# Reading an antibody interface on a PepSY domain-containing protein

The surface this antibody covers is a patch of strands and adjoining loops, with hydrophobic side chains among charged and polar ones. It belongs to a PepSY domain-containing protein from Pasteurella atlantica, of which the sequence here may be one domain.

Target sequence: MEEGDLAGSIKVVEKFSTEKAMLNRIWNLKEVQASNQYVVNKSNGKRKLKLLISKSPSKKENTDYCIKVVEDNGTNYVTHYNFVIYPESGKIMYLDVITGEEIELTDWRKSQDQ

Starting antibody Fv, VH and VL: VH: EVQLVESGGGLVQPGGSLRLSCAASGFDINDYTMHWVRQAPGKGLEWVASILAGRDAASYADSVKGRFTISADTSKNTAYLQMNSLRAEDTAVYYCARQLRPYRKTGSGAGLAYWGQGTLVTVSS VL: DIQMTQSPSSLSASVGDRVTITCRASQSIGNYLAWYQQKPGKAPKLLIYSASKLQSGVPSRFSGSRSGTDFTLTISSLQPEDFATYYCQQAGGNSITFGQGTKVEIK

Predicted structure:
Amino acid sequence: MEEGDLAGSIKVVEKFSTEKAMLNRIWNLKEVQASNQYVVNKSNGKRKLKLLISKSPSKKENTDYCIKVVEDNGTNYVTHYNFVIYPESGKIMYLDVITGEEIELTDWRKSQDQ
Amino acid sequence: EVQLVESGGGLVQPGGSLRLSCAASGFDINDYTMHWVRQAPGKGLEWVASILAGRDAASYADSVKGRFTISADTSKNTAYLQMNSLRAEDTAVYYCARQLRPYRKTGSGAGLAYWGQGTLVTVSS
Amino acid sequence: DIQMTQSPSSLSASVGDRVTITCRASQSIGNYLAWYQQKPGKAPKLLIYSASKLQSGVPSRFSGSRSGTDFTLTISSLQPEDFATYYCQQAGGNSITFGQGTKVEIK
Repeated sequence: MEEGDLAGSIKVVEKFSTEKAMLNRIWNLKEVQASNQYVVNKSNGKRKLKLLISKSPSKKENTDYCIKVVEDNGTNYVTHYNFVIYPESGKIMYLDVITGEEIELTDWRKSQDQ
Repeated sequence: EVQLVESGGGLVQPGGSLRLSCAASGFDINDYTMHWVRQAPGKGLEWVASILAGRDAASYADSVKGRFTISADTSKNTAYLQMNSLRAEDTAVYYCARQLRPYRKTGSGAGLAYWGQGTLVTVSS
Repeated sequence: DIQMTQSPSSLSASVGDRVTITCRASQSIGNYLAWYQQKPGKAPKLLIYSASKLQSGVPSRFSGSRSGTDFTLTISSLQPEDFATYYCQQAGGNSITFGQGTKVEIK
């Protein structure tokens, strides 16, 4: 779509559609939904989670996206989750920021059952 | 040669703010998770925050969430720690450290391979 | 929260002794554990990563091992330059926790 296509209008439409779909997939994860309900309840409706999308800077092999699930506490964004989405496969991975490792959702979910 | 140089420490009153810098050389900060670790006088090591600039992703210790913000300026190859609403218990030497291996590499696990010499933050009336 | 219980808090040993320091994790962390040496006034130095792998430039008298959630740092023959404080560090669960430290004194 990007390579050899006409002006940016085709790329812009596909990009926004792809990003909207990725955001919806992350928002609909049960962990994200549950965390949002908790934050809304704890704050008496004053706070909720937001999604921030970012693309890896400058490297060709970094065509994937990081989607951050954050809470705006009035001063800063507090990150609850980091996910990586690969647009070509549609695969969603949990990102461990400490190690930089990407973890399959199934394996990450098992680790959450402590 | 990998080097990390912290700066920006000093004396500040409770409720105040400081911004720490970690200037990196010998590697591209986009490729590695960067960490801030602090050590209060006579105490052990305490993790503060981490950033993977290549993913624009960060993680924070519970004790600093909402008060501290880690960021990076990749054009300057520098990581930052913005510290707001400082408290006496934030008094410490703050170290910048780099993860052993670049992100997406297997087998790294735990390991902070390179450390700066630290910068002292004193929060006192 | 993953807690690391490190023991002993201090020990005294003679040059040539075998020294063992342990850390126990409050839950499974796999091999996501590192060991550090810190001398007064200096930054920590990485000794062991991934529970058992020796960092480049670290003497072979240092070794690490794992049994479940129990981790051990061993110094096979203590040298005078090994006087320091040692810390374990976990990196499981998108967080970092250090043990309380073990001060090793040489007599």

All structures and binding outcomes here are computed predictions, not experimental results. Numbering runs sequentially along each chain and follows no antibody scheme. Binder residues are marked VH or VL, and all others belong to the target. Each mutant is compared with the parent sequence, the best design up to that point.

## Mutant 1

Q: How would you characterise the binding outcome of VH p.Thr33Ser?

A: Predicted binding is essentially unchanged, so the parent sequence stays. In CDR-H1, VH Thr33 hydrogen-bonds to the backbone of target Val97 and rests against Val97 and Ile98. Serine, lacking the methyl group, gives up that packing but bonds to the backbone of both residues. New hydrogen bonds also reach target Asn73 and Asn82, so gains and losses may cancel.

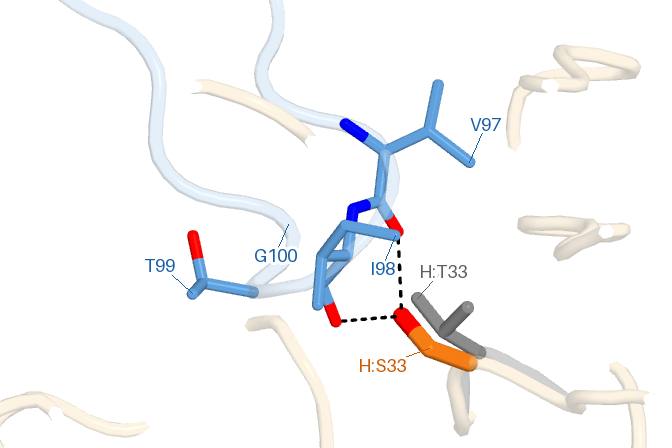
VH p.Thr33Ser beside target Val97 and Ile98, with the old side chain gray, the new one orange and target residues blue. Only one of the repeated predictions is pictured each time, with dashes for its possible hydrogen bonds; the text goes by what most predictions agree on, which may be fewer bonds.

## Mutant 2

Q: Is VH p.Arg55Val with VL p.Tyr32Glu favourable or unfavourable for binding?

A: Unfavourable, by prediction, and neither mutation is kept. VH Arg55 in CDR-H2 forms salt bridges with target Asp64 and Glu102, hydrogen-bonds to Ser56 and lies across Cys66, Val84 and Leu95. Valine manages only Cys66 and a backbone hydrogen bond to Ser54. In CDR-L1, VL Tyr32 leans on target Thr99 and Glu101 and hydrogen-bonds to the latter, whereas glutamate sets a like charge beside Glu101. Either change could explain the decline.

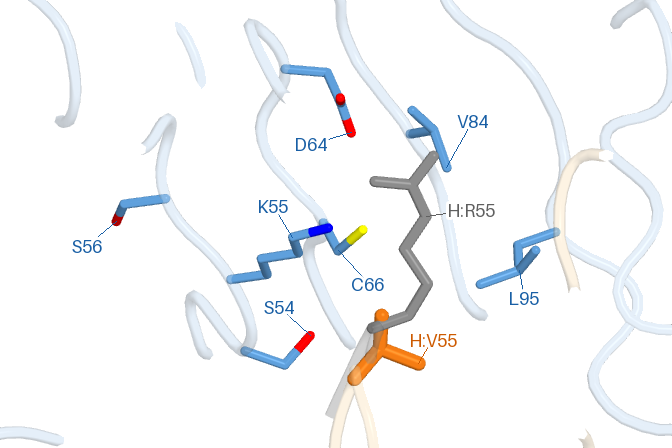
VH p.Arg55Val with target Ser56, Asp64, Cys66, Val84 and Leu95.

## Mutant 3

Q: How does VL p.Asn94Arg fare against the target compared with the parent sequence?

A: It is predicted to fare better and becomes the parent sequence. This CDR-L3 position trades a hydrogen bond to target Tyr94 for packing against it. Arginine's long chain and flat end may suit an aromatic neighbour better than a short amide does.

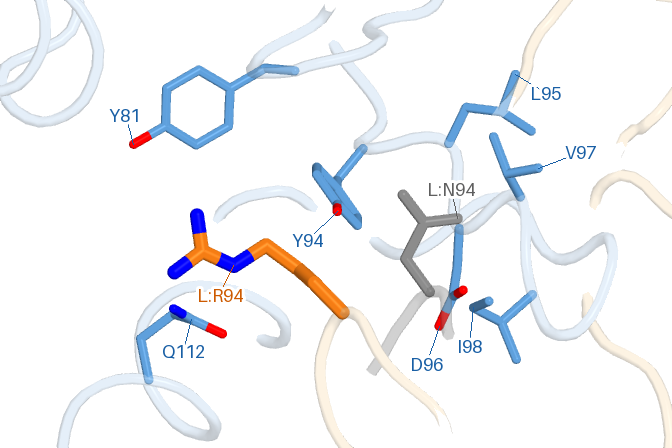
VL p.Asn94Arg with target Tyr81, Tyr94, Asp96 and Gln112.

## Mutant 4

Q: Is VL p.Ala91Asn harmful or helpful?

A: Very harmful, the prediction suggests, and it is discarded. VL Ala91 in CDR-L3 grazes target Asp96, Ile98 and Thr99, and asparagine still brushes the last two. Elsewhere, VH Tyr103 loses its packing with target Leu95, as does VL Arg94 with target Tyr94. The larger polar group may fit poorly and disturb its surroundings.

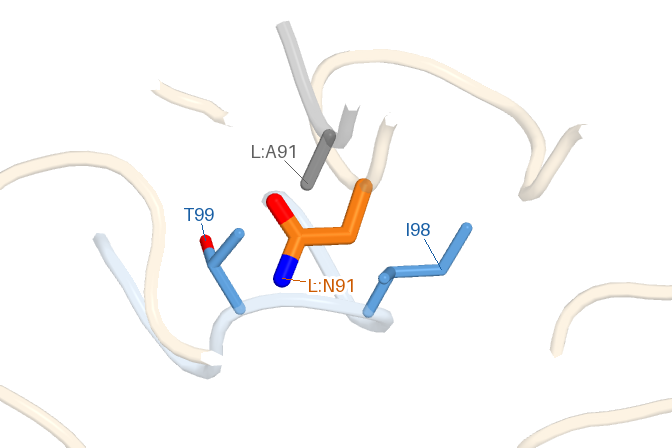
VL p.Ala91Asn beside target Ile98 and Thr99.

## Mutant 5

Q: What is the binding outcome of VH p.Asn30Asp with VH p.Tyr103Arg?

A: Predicted binding improves, and both mutations join the parent sequence. In CDR-H1, VH Asn30 has no lasting contact, while aspartate hydrogen-bonds to target Ser58. In CDR-H3, VH Tyr103 touches target Leu95, Gly100 and Glu102, hydrogen-bonding to the last. Arginine keeps Gly100, bonds to Ser58 and forms a salt bridge with Glu61.

VH Asp28 also pairs with target Lys60 and VH Arg55 with Glu61, although VH Asp31 loses its bridge to Lys59. Better charge matching along this target loop is a plausible reason, but neither mutation can be credited alone.

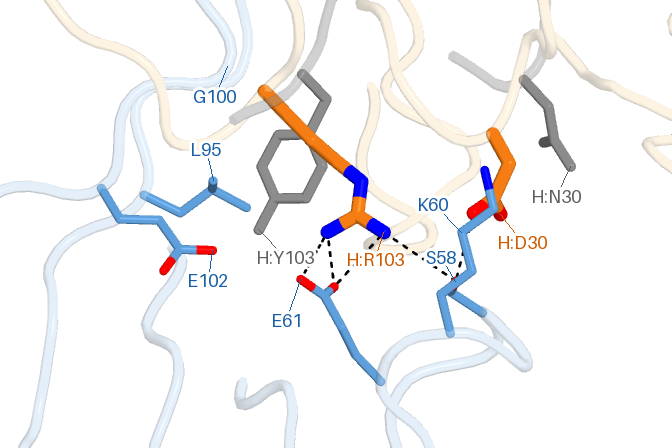
VH p.Tyr103Arg and VH p.Asn30Asp with target Ser58, Lys60, Glu61 and Gly100.

## Mutant 6

Q: Is VH p.Asp30Asn with VH p.Gln99Thr favourable or unfavourable?

A: Unfavourable for modelled binding, so the parent sequence stands. Restoring asparagine removes the hydrogen bond to target Ser58, and the salt bridges from VH Asp28 and VH Asp31 to Lys60 disappear too. In CDR-H3, VH Gln99 sits against target Thr99, while the shorter threonine only skims Ile98 and Thr99. The two effects cannot be separated here.

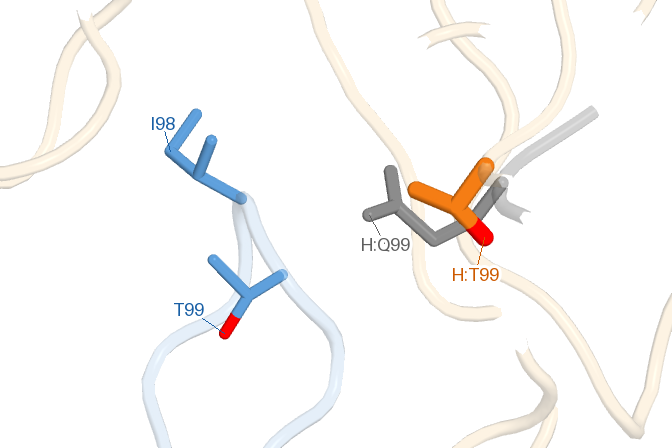
VH p.Gln99Thr beside target Ile98 and Thr99.

## Mutant 7

Q: How does VL p.Ala91Ser compare with the parent sequence?

A: It fares about equally in the prediction, and alanine stays. Like alanine, serine lightly touches target Ile98 and Thr99. Contacts appear elsewhere with Ile98, Thr99 and Gly100, while VH Arg104 loses its packing with Tyr86. Since serine is tolerated and asparagine is not, size seems more restrictive here than polarity.

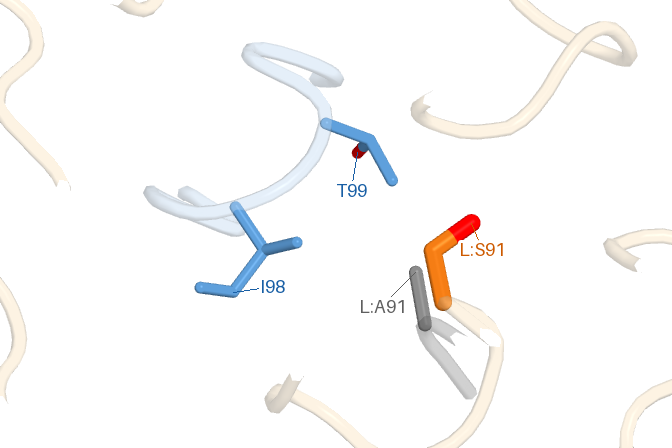
VL p.Ala91Ser beside target Ile98 and Thr99.

## Mutant 8

Q: Is VH p.Asp56Trp with VH p.Arg103Thr harmful or helpful?

A: Harmful, as modelled, and both are dropped. In CDR-H2, tryptophan preserves the contact with target Pro57 and the backbone hydrogen bond to Lys68, but cannot replace aspartate's salt bridge to that lysine. VH Thr103 touches and hydrogen-bonds to target Gly100 but loses Ser58 and Glu61. CDR-H1 also lets go of Ser58 and Lys60. A new bridge from VH Arg104 to Asp64 apparently fails to compensate.

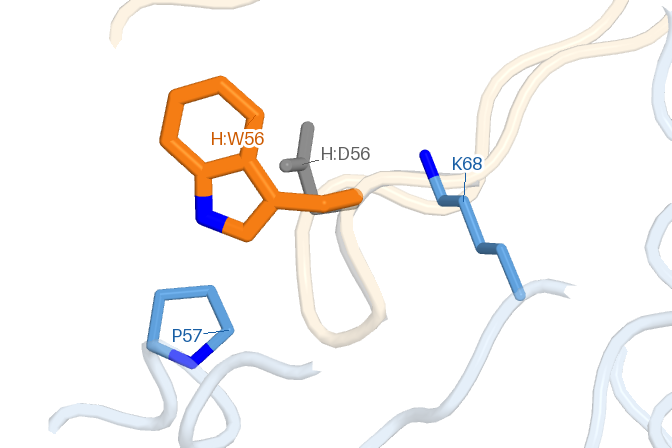
VH p.Asp56Trp beside target Pro57 and Lys68.

## Mutant 9

Q: How would you characterise binding after VH p.Ser108Thr?

A: About unchanged, by prediction, so serine remains. VH Ser108 in CDR-H3 makes glancing contact with target Thr99 and Glu101, while threonine hydrogen-bonds to Glu101 through both backbone and side chain. The contacts do not explain why this brings no benefit.

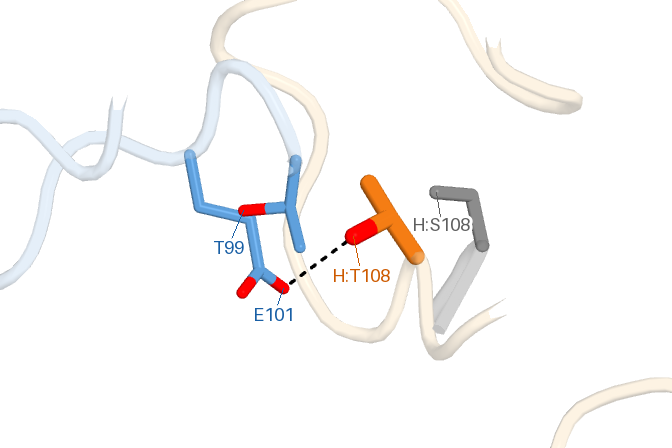
VH p.Ser108Thr beside target Thr99 and Glu101.

## Mutant 10

Q: Would you call VH p.Asp56Gln favourable or unfavourable?

A: Unfavourable for predicted binding, and it is not kept. Glutamine retains the backbone hydrogen bond to target Lys68 and bonds to Ser54, but loses the Lys68 salt bridge and the packing against Pro57. Contacts elsewhere with target Ser58, Lys60 and Leu95 also go. A neutral hydrogen bond seems a poor substitute for the charge pair.

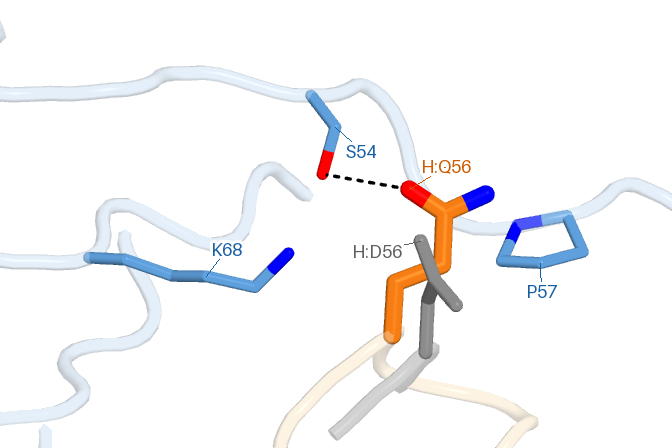
VH p.Asp56Gln with target Ser54, Pro57 and Lys68.

## Mutant 11

Q: How does VH p.Asp30Ser fare relative to the parent sequence?

A: It is computed to fare worse, so aspartate stays. Serine loses the hydrogen bond to target Ser58 and finds no stable partner. The neighbouring salt bridges to Lys60 vanish, along with the backbone bond from VH Gly54 to Ser56. The same losses accompany asparagine in mutant 6, suggesting that VH Asp30 helps seat this whole region against the target loop.

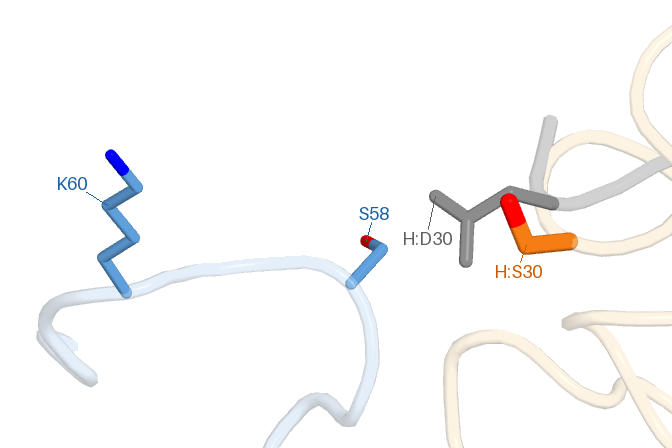
VH p.Asp30Ser beside target Ser58 and Lys60.

## Mutant 12

Q: Does VH p.Asp56Thr harm or help?

A: It apparently harms predicted binding and is set aside. Only the backbone hydrogen bond to target Lys68 survives, without the salt bridge or the Pro57 contact. Tryptophan, glutamine and threonine differ in shape, yet all lose that bridge, which points to negative charge as the useful property.

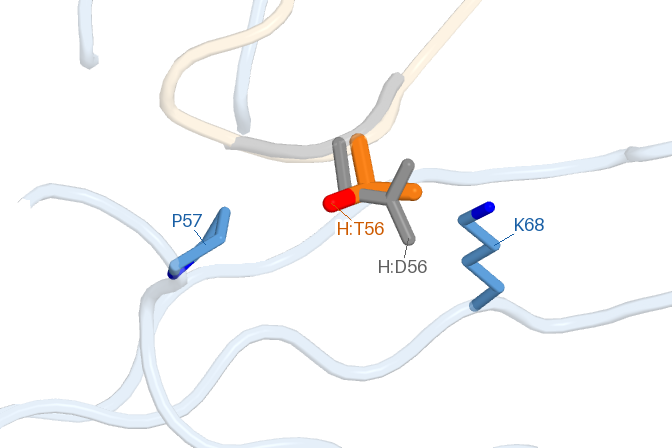
VH p.Asp56Thr beside target Pro57 and Lys68.

## Mutant 13

Q: What binding outcome follows from VH p.Ala58Met?

A: Modelled binding improves, and this becomes the parent sequence. In CDR-H2, VH Ala58 just reaches target Val97, and methionine brushes both Val97 and Lys68. The longer, flexible side chain may fill some space, but such faint contacts leave the gain largely unexplained.

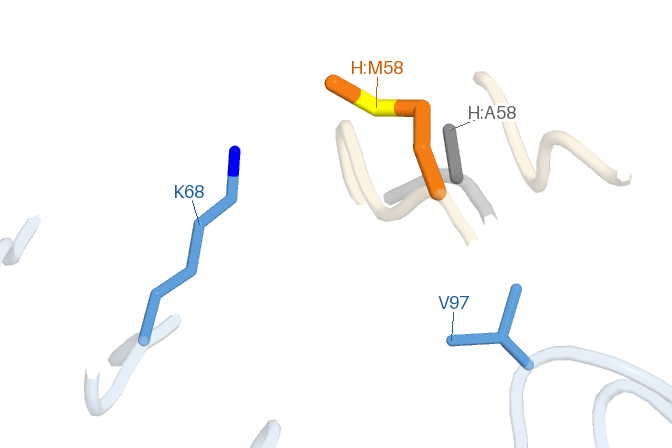
VH p.Ala58Met with target Lys68 and Val97.

## Mutant 14

Q: Is VH p.Gly54Leu with VL p.Gln27Ala favourable or unfavourable?

A: Strongly unfavourable, by prediction, and neither is carried forward. In CDR-H2, leucine exchanges glycine's backbone hydrogen bond to target Ser56 for contact with Pro57. VH Asp30 and VH Arg103 lose their bonds to Ser58, and VH Asp56 its bridge to Lys68. VL position 27, in CDR-L1, has no persistent target contact before or after. Crowding by leucine is therefore the likelier cause, though it is not tested alone.

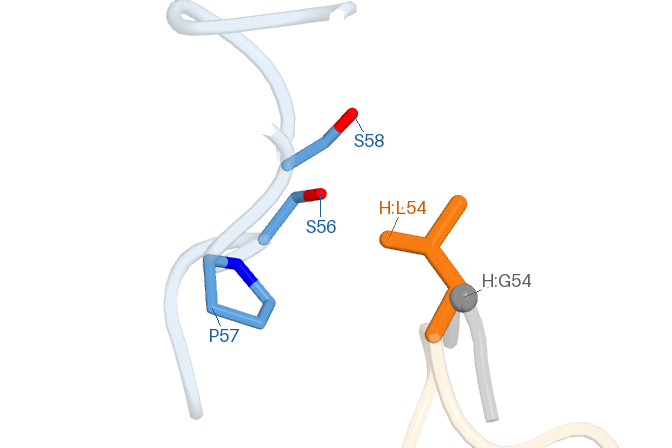
VH p.Gly54Leu with target Ser56, Pro57 and Ser58.

## What the target wants from a binder

The best design carries VH p.Asn30Asp, VH p.Ala58Met, VH p.Tyr103Arg and VL p.Asn94Arg, and is predicted to bind far better than the starting antibody.

Final sequence: VH: EVQLVESGGGLVQPGGSLRLSCAASGFDIDDYTMHWVRQAPGKGLEWVASILAGRDAMSYADSVKGRFTISADTSKNTAYLQMNSLRAEDTAVYYCARQLRPRRKTGSGAGLAYWGQGTLVTVSS VL: DIQMTQSPSSLSASVGDRVTITCRASQSIGNYLAWYQQKPGKAPKLLIYSASKLQSGVPSRFSGSRSGTDFTLTISSLQPEDFATYYCQQAGGRSITFGQGTKVEIK

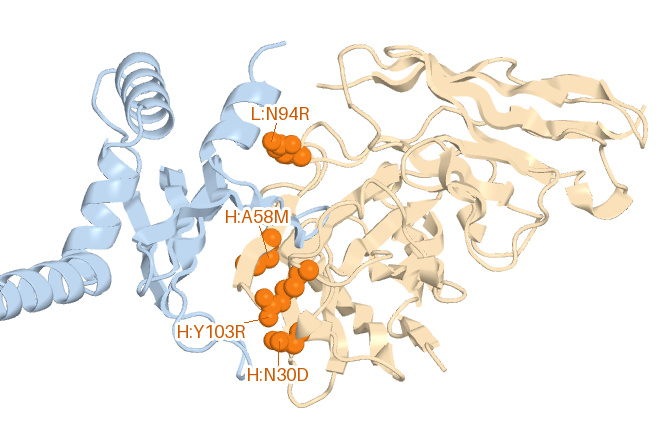
The final complex, with the target pale blue, the binder pale orange and side chains that differ from the start as orange spheres.

In this confidently modelled interface, target Ile98 is surrounded by VH Thr33, VH His35, VH Trp47 and VL Ile96. VH Leu52 covers Leu95, VH Ala57 and VH Ser59 meet Val97, and VH Gln99 and VL Tyr32 lie against Thr99.

Around that centre, the predictions favour complementary charges. Aspartates at VH 28 and 31 face target Lys60, one at VH 30 bonds to Ser58, and one at VH 56 pairs with Lys68. Arginines at VH 55, 103 and 104 serve the acidic patch of target Glu61, Asp64 and Glu102. Long side chains are also favoured at VL 94 (arginine) and VH 58 (methionine).

The predictions favour keeping VL 91 small and, less certainly, keeping glycine at VH 54. They argue against neutralising VH Asp30 or VH Asp56 and, from paired mutations only, against shortening VH Arg55 or VH Arg103 or placing an acid beside target Glu101.